# Tuning a minibinder against a bulb-type lectin domain

The starting design is a helical minibinder of 67 residues that rests mainly its second and third helices against the strands and loops of its target, a bulb-type lectin domain-containing protein from Marasmiineae.

Target sequence: MFLKQLLCVTALLASALSQSFVYPYGDELPENGALERGYGLISPSGAVTFGLTESGDLLLSALGKTLWSVTGTDASFVIMQPDGNLVAYTAQFVPVWFTNTVGNDHPYNLLCQDDGNLVLYEGGNIPVWYTNTAGQVP

Starting binder: DKEIEEIFEKLVKKYLETGDPVKIVKELLDEFLKLLKKRGIHKLTKETFEEFNKFAQDFGEVLQEAQ

Co-folded model of the target and the binder:
Amino acid sequence: MFLKQLLCVTALLASALSQSFVYPYGDELPENGALERGYGLISPSGAVTFGLTESGDLLLSALGKTLWSVTGTDASFVIMQPDGNLVAYTAQFVPVWFTNTVGNDHPYNLLCQDDGNLVLYEGGNIPVWYTNTAGQVP
Amino acid sequence: DKEIEEIFEKLVKKYLETGDPVKIVKELLDEFLKLLKKRGIHKLTKETFEEFNKFAQDFGEVLQEAQ
């Protein structure tokens, strides 16, 4: 069934062209992990992605729908700091966006979840920051 | 402060050699946390975040002057 395979390929290409990242961490940015431009997280099903775009925007998407974004900051990388703060920096080390989460109860990790939520967890299971986008996957 | 100048001088050199800003931020934070411990500060607060933001910006200014 050549037509069905062509439709699958075009759907995959459309998803990749809407916004695609490199996913060295899968769905979890661990403590001390970082995402430079072009890098992101992908949920276990593959339906939800988070990343830093080539223009410096933070982008959370599900199947081509933007769920949450931070634009206009000129960010060059975002890092899950061991102090509990998730911070986006310019190439000049100017912090231009952050979750402002402080903590001493490790580990801190950021999860890109199939429900559409992007969540910063303290101690592996306590949400201390989130985009509040659960249930928004089309 | 001479200790901060030595930290920045080392990390400027390392950044110019590696081009790895993520590594540099991690090392800046590690050095900052050591400085906090020397001041007897062992709990992180929003105030210490503001201090680190300035510490990182100051490093960025020193780096800009070195380039």
């Amino acid at each position: 069934m050549f037509l069905k395979q062509l439709l699958c390929v075009t759907a995959l290409l459309a998803s990749a062209l809407s916004q695609s990242f490199v996913y060295p961490y899968g769905d979890e940015l661990p403590e001390n992990g970082a995402l430079e431009r072009g890098y992101g997280l992908i949920s276990p099903s593959g339906a939800v992605t988070f990343g830093l775009t080539e223009s410096g925007d933070l982008l959370l998407s599900a199947l081509g729908k933007t769920l949450w974004s931070v634009t206009g900051t000129d960010a060059s990388f975002v890092i899950m700091q061991p102090d509990g703060n998730l911070v986006a920096y310019t190439a000049q080390f100017v912090p231009v966006w952050f979750t402002n989460t402080v903590g001493n109860d490790h580990p801190y990790n950021l999860l890109c979840q199939d429900d559409g939520n992007l969540v910063l967890y303290e101690g592996g299971n306590i949400p201390v920051w989130y985009t509040n986008t659960a249930g928004q996957v089309p | 402060d001479k200790e901060i100048e030595e930290i920045f001088e080392k990390l400027v050199k390392k950044y110019l050699e590696t081009g790895d800003p993520v590594k540099i931020v991690k090392e800046l934070l590690d050095e900052f946390l050591k400085l906090l411990k020397k001041r007897g500060i062992h709990k992180l607060t929003k105030e210490t975040f503001e201090e680190f933001n300035k510490f990182a910006q100051d490093f960025g200014e020193v780096l800009q002057e070195a380039q």

The binder's second helix covers a hydrophobic patch formed by the target's Phe77, Ile79, Tyr89 and Phe93. The following loop lies by the target's Asp83, and the third helix reaches its Pro95, Asn100 and Val102. All structures and binding effects here come from computation, and only experiments could confirm them.

## 1. Methionine in place of Val25

Is methionine in place of the binder's Val25 favourable or unfavourable for binding? Favourable, the prediction says. From the second helix, both side chains touch the target's Phe77, Ile79, Tyr89 and Phe93, so the longer, more flexible methionine may simply fit this patch better.

Elsewhere on the binder, Val22 trades the target's Ala34 for Glu36, Phe49 reaches its Val87, and Lys26 leaves its Ile79. This variant becomes the current lead.

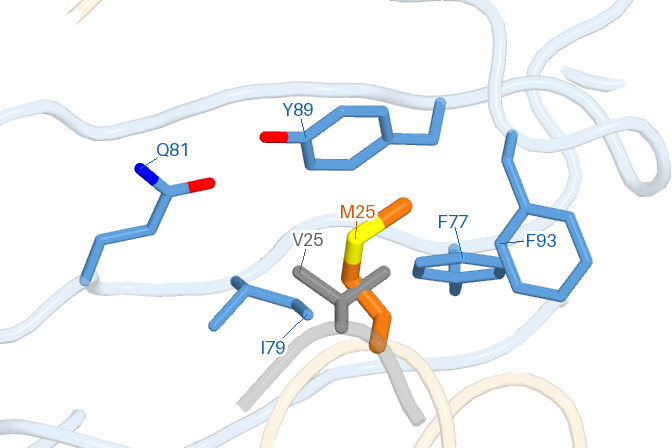
Methionine (orange) in place of Val25 (gray), with the target's Phe77, Ile79, Gln81, Tyr89 and Phe93 in blue. The close-ups each come from a single predicted structure, whose polar contacts are dashed; the description keeps to bonds found in a majority of the models.

## 2. Valine in place of Leu29

With valine in place of Leu29, does the binder hold the target more or less avidly? Much less avidly, as modelled. Leucine reaches from the second helix to the target's Gln81 and Pro82, whereas valine keeps only Pro82. Shorter reach and valine's poorer suitability for helices may both contribute, and Leu29 stays.

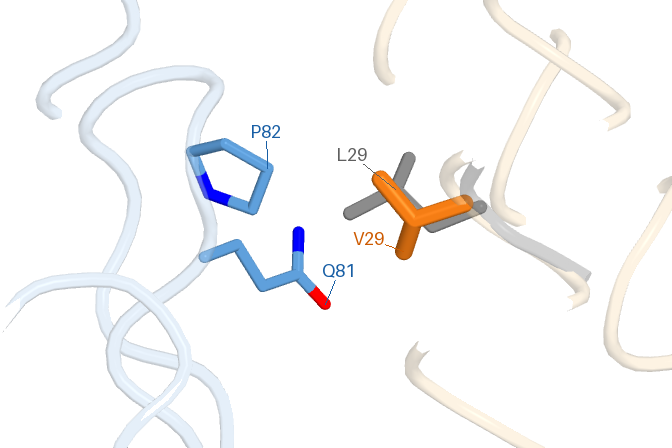
Valine in place of Leu29, beside the target's Gln81 and Pro82.

## 3. Lysine in place of Val22

Would the binder bind better or worse with lysine in place of Val22? Far worse, by prediction. Valine, on the second helix, lies against the target's Glu36 and Phe77. Lysine might seem a natural partner for the glutamate, but this variant cannot be placed reliably on the target. Perhaps a long, charged side chain fits poorly beside the aromatic ring. Val22 is kept.

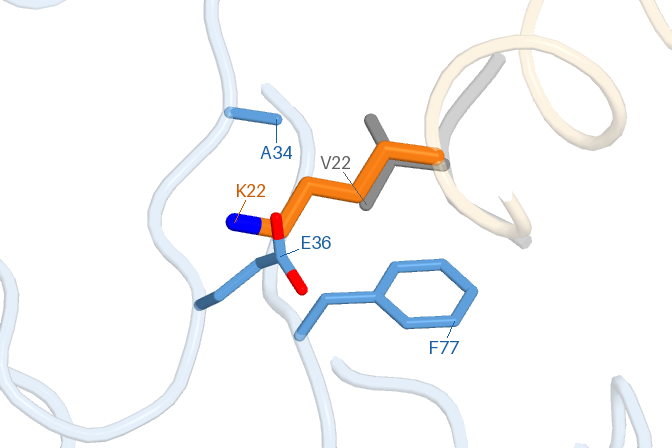
Lysine in place of Val22, overlaid on the current lead's pose near the target's Ala34, Glu36 and Phe77.

## 4. Arginine in place of Pro21

Does arginine in place of the binder's Pro21 favour binding or work against it? Neither; the computed effect looks neutral. At the start of the second helix, proline touches the target's Phe77 and Phe93. Arginine keeps both and also meets the target's Ala91, hydrogen bonding to its backbone. The cost of ordering a flexible side chain may cancel that gain, and proline remains.

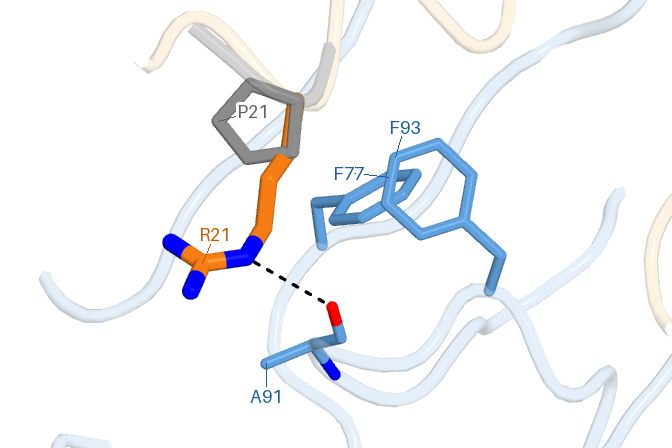
Arginine in place of Pro21, with the target's Phe77, Ala91 and Phe93.

## 5. Methionine in place of Pro21

Is binding more or less avid with methionine in place of the binder's Pro21? Less avid, the model suggests. Methionine keeps the target's Phe77 and adds Ser76 and Ala91, but gives up Phe93. Among other shifts, the binder's Met25 loses the target's Ile79, and Leu29 loses its Gln81. Compact, rigid proline may help seat the whole helix, and it stays.

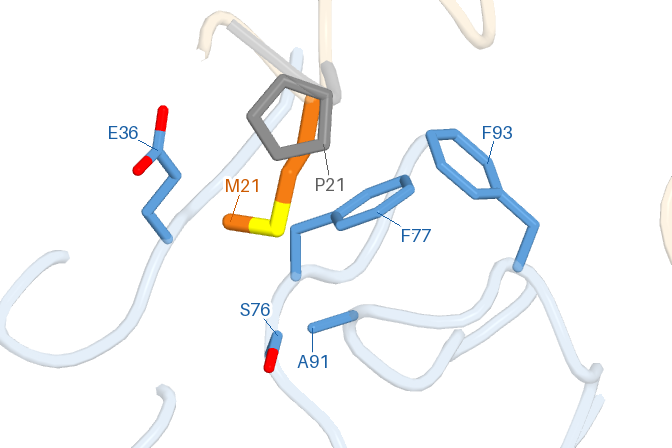
Methionine in place of Pro21, among the target's Glu36, Ser76, Phe77, Ala91 and Phe93.

## 6. Tyrosine in place of Leu44

With tyrosine in place of Leu44, would the binder bind better or worse? Better, according to the prediction. In the loop before the third helix, leucine touches the target's Asp83 while its backbone hydrogen bonds to the target's Asn104. Tyrosine preserves both interactions and extends to the target's Pro82 and His106, whose rings plausibly suit an aromatic neighbour.

Nearby, the binder's Lys43 settles against Asn104, and its Lys46 leaves the target's Asn100. Tyr44 joins Met25 in the current lead.

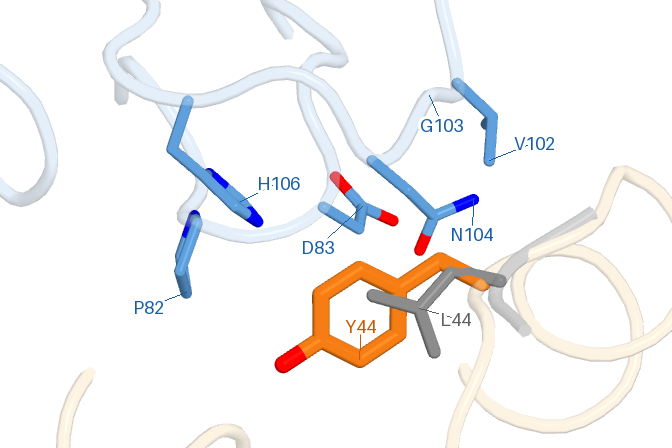
Tyrosine in place of Leu44, with target residues including Pro82, Asp83, Asn104 and His106.

## 7. Tryptophan in place of Gln57

Is tryptophan in place of the binder's Gln57 favourable or unfavourable? Neither; it is predicted to be neutral. Glutamine, on the third helix, only grazes the target's Phe93, Val94 and Pro95. Tryptophan makes firmer contact with Val94, but extra bulk at this apparently peripheral site seems to add little. The mutation is not carried forward.

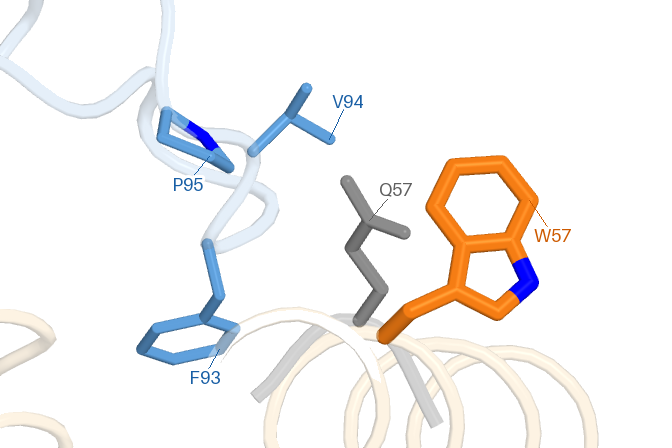
Tryptophan in place of Gln57, near the target's Phe93, Val94 and Pro95.

## 8. Serine in place of Lys26

Does the binder attach more or less avidly with serine in place of Lys26? Far less avidly, by the computed estimate. Lysine stretches from the second helix to hydrogen bond with the backbone of the target's Asn32, which serine scarcely reaches. The binder's Tyr44 also loses the target's His106, although Gln57 gains its Val94. The missing hydrogen bond is a likely cause, and Lys26 stays.

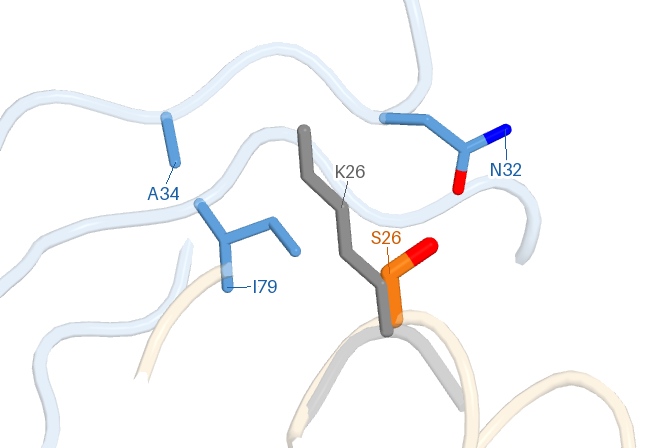
Serine in place of Lys26, with the target's Asn32, Ala34 and Ile79.

## 9. Valine in place of Asn53

Would the binder do better or worse with valine in place of Asn53? It is expected to bind better. Both residues sit on the third helix against the target's Pro95, and a nonpolar side chain probably matches that largely hydrocarbon ring better than an amide does. The binder's Lys46 also regains the target's Asn100, while Phe49 loses its Asn85. The current lead now carries Met25, Tyr44 and Val53.

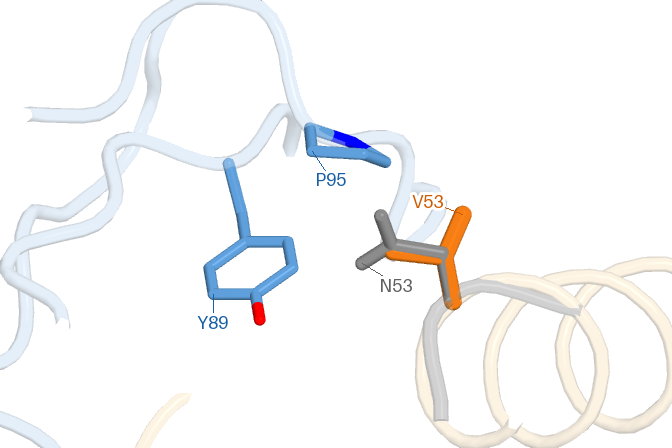
Valine in place of Asn53, beside the target's Tyr89 and Pro95.

## 10. Arginine in place of Pro21, in a new setting

With Tyr44 and Val53 now in the binder, is arginine in place of Pro21 favourable or unfavourable? Unfavourable, as computed. Proline here touches only the target's Phe93, and arginine adds Phe77, Ala91 and the hydrogen bond to Ala91's backbone. At the binder's loop, however, Lys43 loses the target's Asn104 and Tyr44 loses its His106.

Those loop contacts were absent when this mutation looked neutral, which may explain why it now carries a cost. Proline is retained.

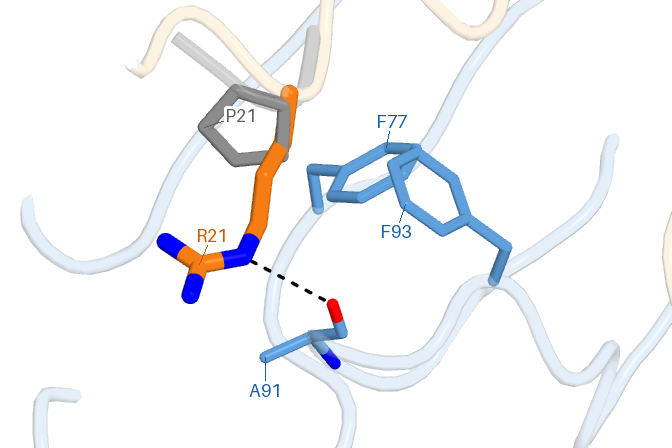
Arginine in place of Pro21 in the updated binder, with the target's Phe77, Ala91 and Phe93.

## 11. Proline in place of Lys43

With proline in place of Lys43, does the binder grip more or less avidly? Much less avidly, the prediction indicates. Lysine rests on the target's Asn104, which proline only brushes. Contacts shift well beyond this loop: the binder's Leu29 loses the target's Gln81 and Lys46 loses its Asn100, while others form. Proline's restricted backbone may reshape the loop and disturb the flanking helices. Lys43 stays.

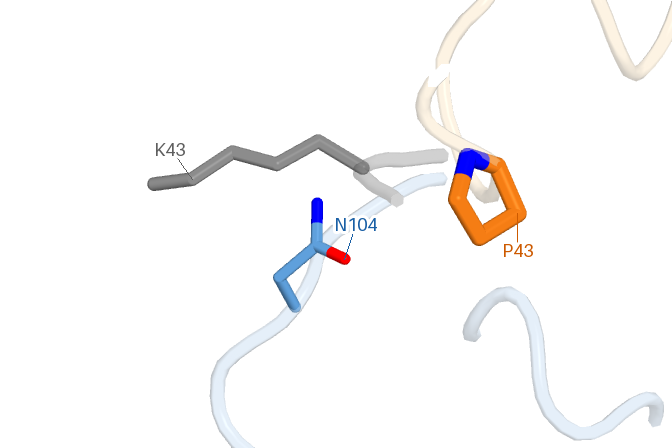
Proline in place of Lys43, next to the target's Asn104.

## 12. Aspartate in place of His42

Would binding be better or worse with aspartate in place of the binder's His42? Neither; it is expected to be similar. Both loop residues make only glancing contact with the target's Asn104, so the new negative charge probably has little to act on. The current lead is unchanged.

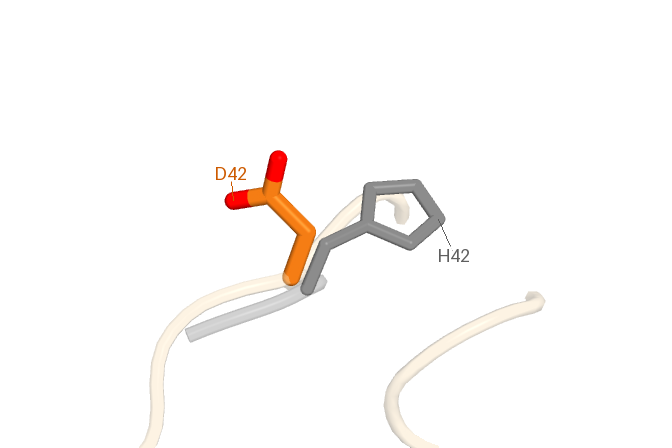
Aspartate in place of His42, with no target residue near enough to be drawn.

## 13. Alanine in place of Leu63

Does alanine in place of the binder's Leu63 help or hinder binding? Neither; it looks neutral in the model. Leucine, on the third helix, touches the target's Phe93, whereas alanine has no lasting contact with the target. The binder's Tyr15, on the first helix, now meets Phe93 and may compensate. The current lead keeps Leu63.

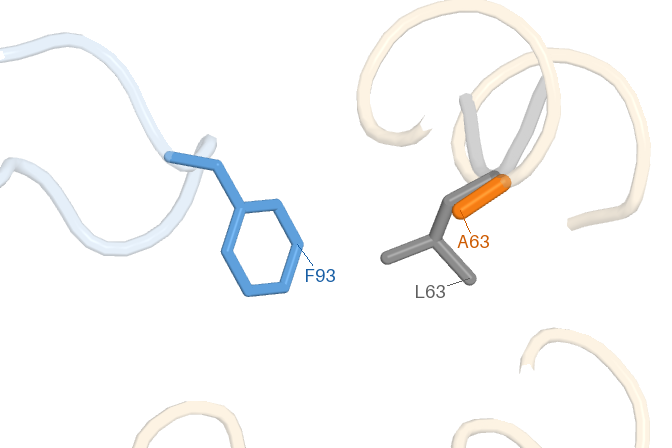
Alanine in place of Leu63, near the target's Phe93.

## 14. Histidine in place of Lys43

Does histidine in place of Lys43 make the binder more or less avid? Apparently neither; predicted binding is about the same. Histidine lies against the target's Asn104 as lysine does. Taken with the proline result, this suggests that the contact or the loop's shape matters more than a full positive charge. Lysine remains.

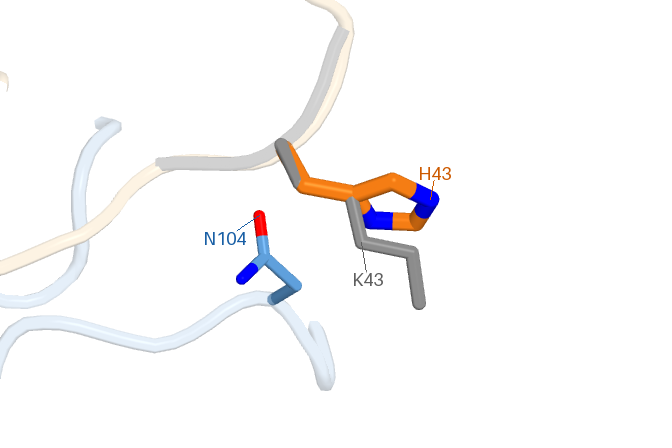
Histidine in place of Lys43, beside the target's Asn104.

## 15. Phenylalanine in place of Ile24

Would the binder bind better or worse with phenylalanine in place of Ile24? Far worse, as modelled. Both side chains reach from the second helix to the target's Phe93, and the contacts do not explain the drop. The larger ring might crowd the binder's own helices. Ile24 is kept.

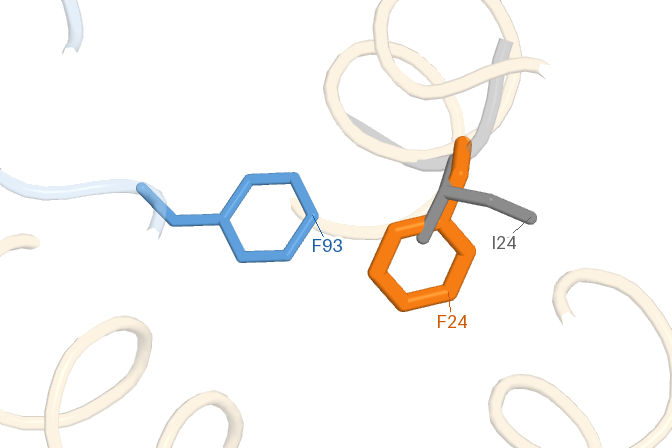
Phenylalanine in place of Ile24, with the target's Phe93.

## 16. Tyrosine in place of Thr45

Is tyrosine in place of the binder's Thr45 favourable or unfavourable for binding? Strongly unfavourable, by prediction. Threonine hardly meets the target's Val102, and the variant has no dependable bound arrangement, so contacts offer little explanation. A threonine just before a helix often caps it, and Thr45 may do this for the third helix. The mutation is dropped.

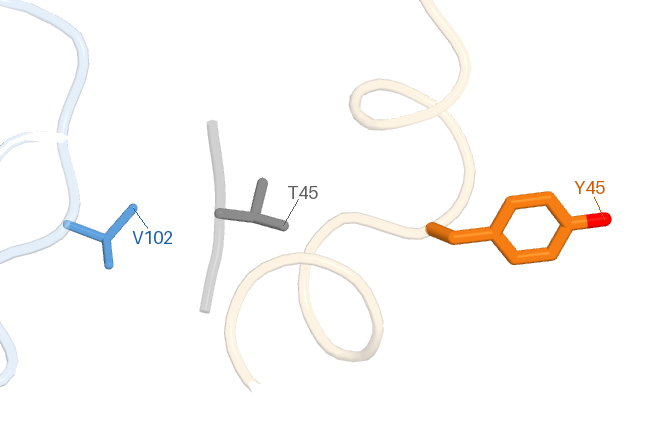
Tyrosine in place of Thr45, overlaid on the current lead's pose near the target's Val102.

## The resulting design

The best design carries methionine in place of Val25, tyrosine in place of Leu44 and valine in place of Asn53. It is predicted to bind far better than the starting design, and its interface is modelled with confidence.

Final binder: DKEIEEIFEKLVKKYLETGDPVKIMKELLDEFLKLLKKRGIHKYTKETFEEFVKFAQDFGEVLQEAQ

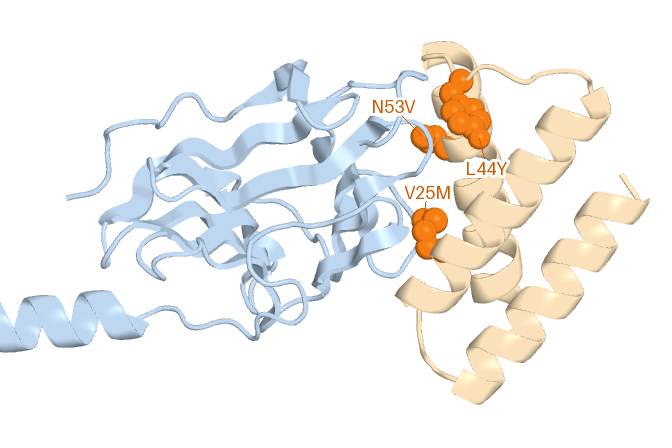
The whole final complex, with the target in pale blue, the binder in pale orange and the mutated side chains as orange spheres.

## What this target wants from a binder

The predictions favour a closely fitted hydrophobic face over the target's Phe77, Tyr89 and Phe93. On the binder, that means flexible methionine at position 25, proline at 21, small nonpolar valine at 22 and isoleucine at 24. Further along the helix, reach appears to matter: Lys26 hydrogen bonds to the target's Asn32 backbone, and Leu29 spans its Gln81 and Pro82.

The predictions also favour tyrosine at binder position 44, against the target's Pro82, Asp83 and His106, and nonpolar valine at 53, against its Pro95. The binder's Phe49 covers the target's Val87, Phe98 and Val102, and Phe59 meets its Phe93, though neither position is varied. Binder positions 42, 57 and 63 tolerate the mutations tried without benefit, and 43 accepts histidine.

The computed results argue against shortening the binder's side chains at 26 or 29, replacing Pro21, or placing lysine at 22, proline at 43 or a large aromatic ring at 24 or 45. They also suggest judging each new contact against the whole interface, since a local gain can come with losses at the other end of the binder.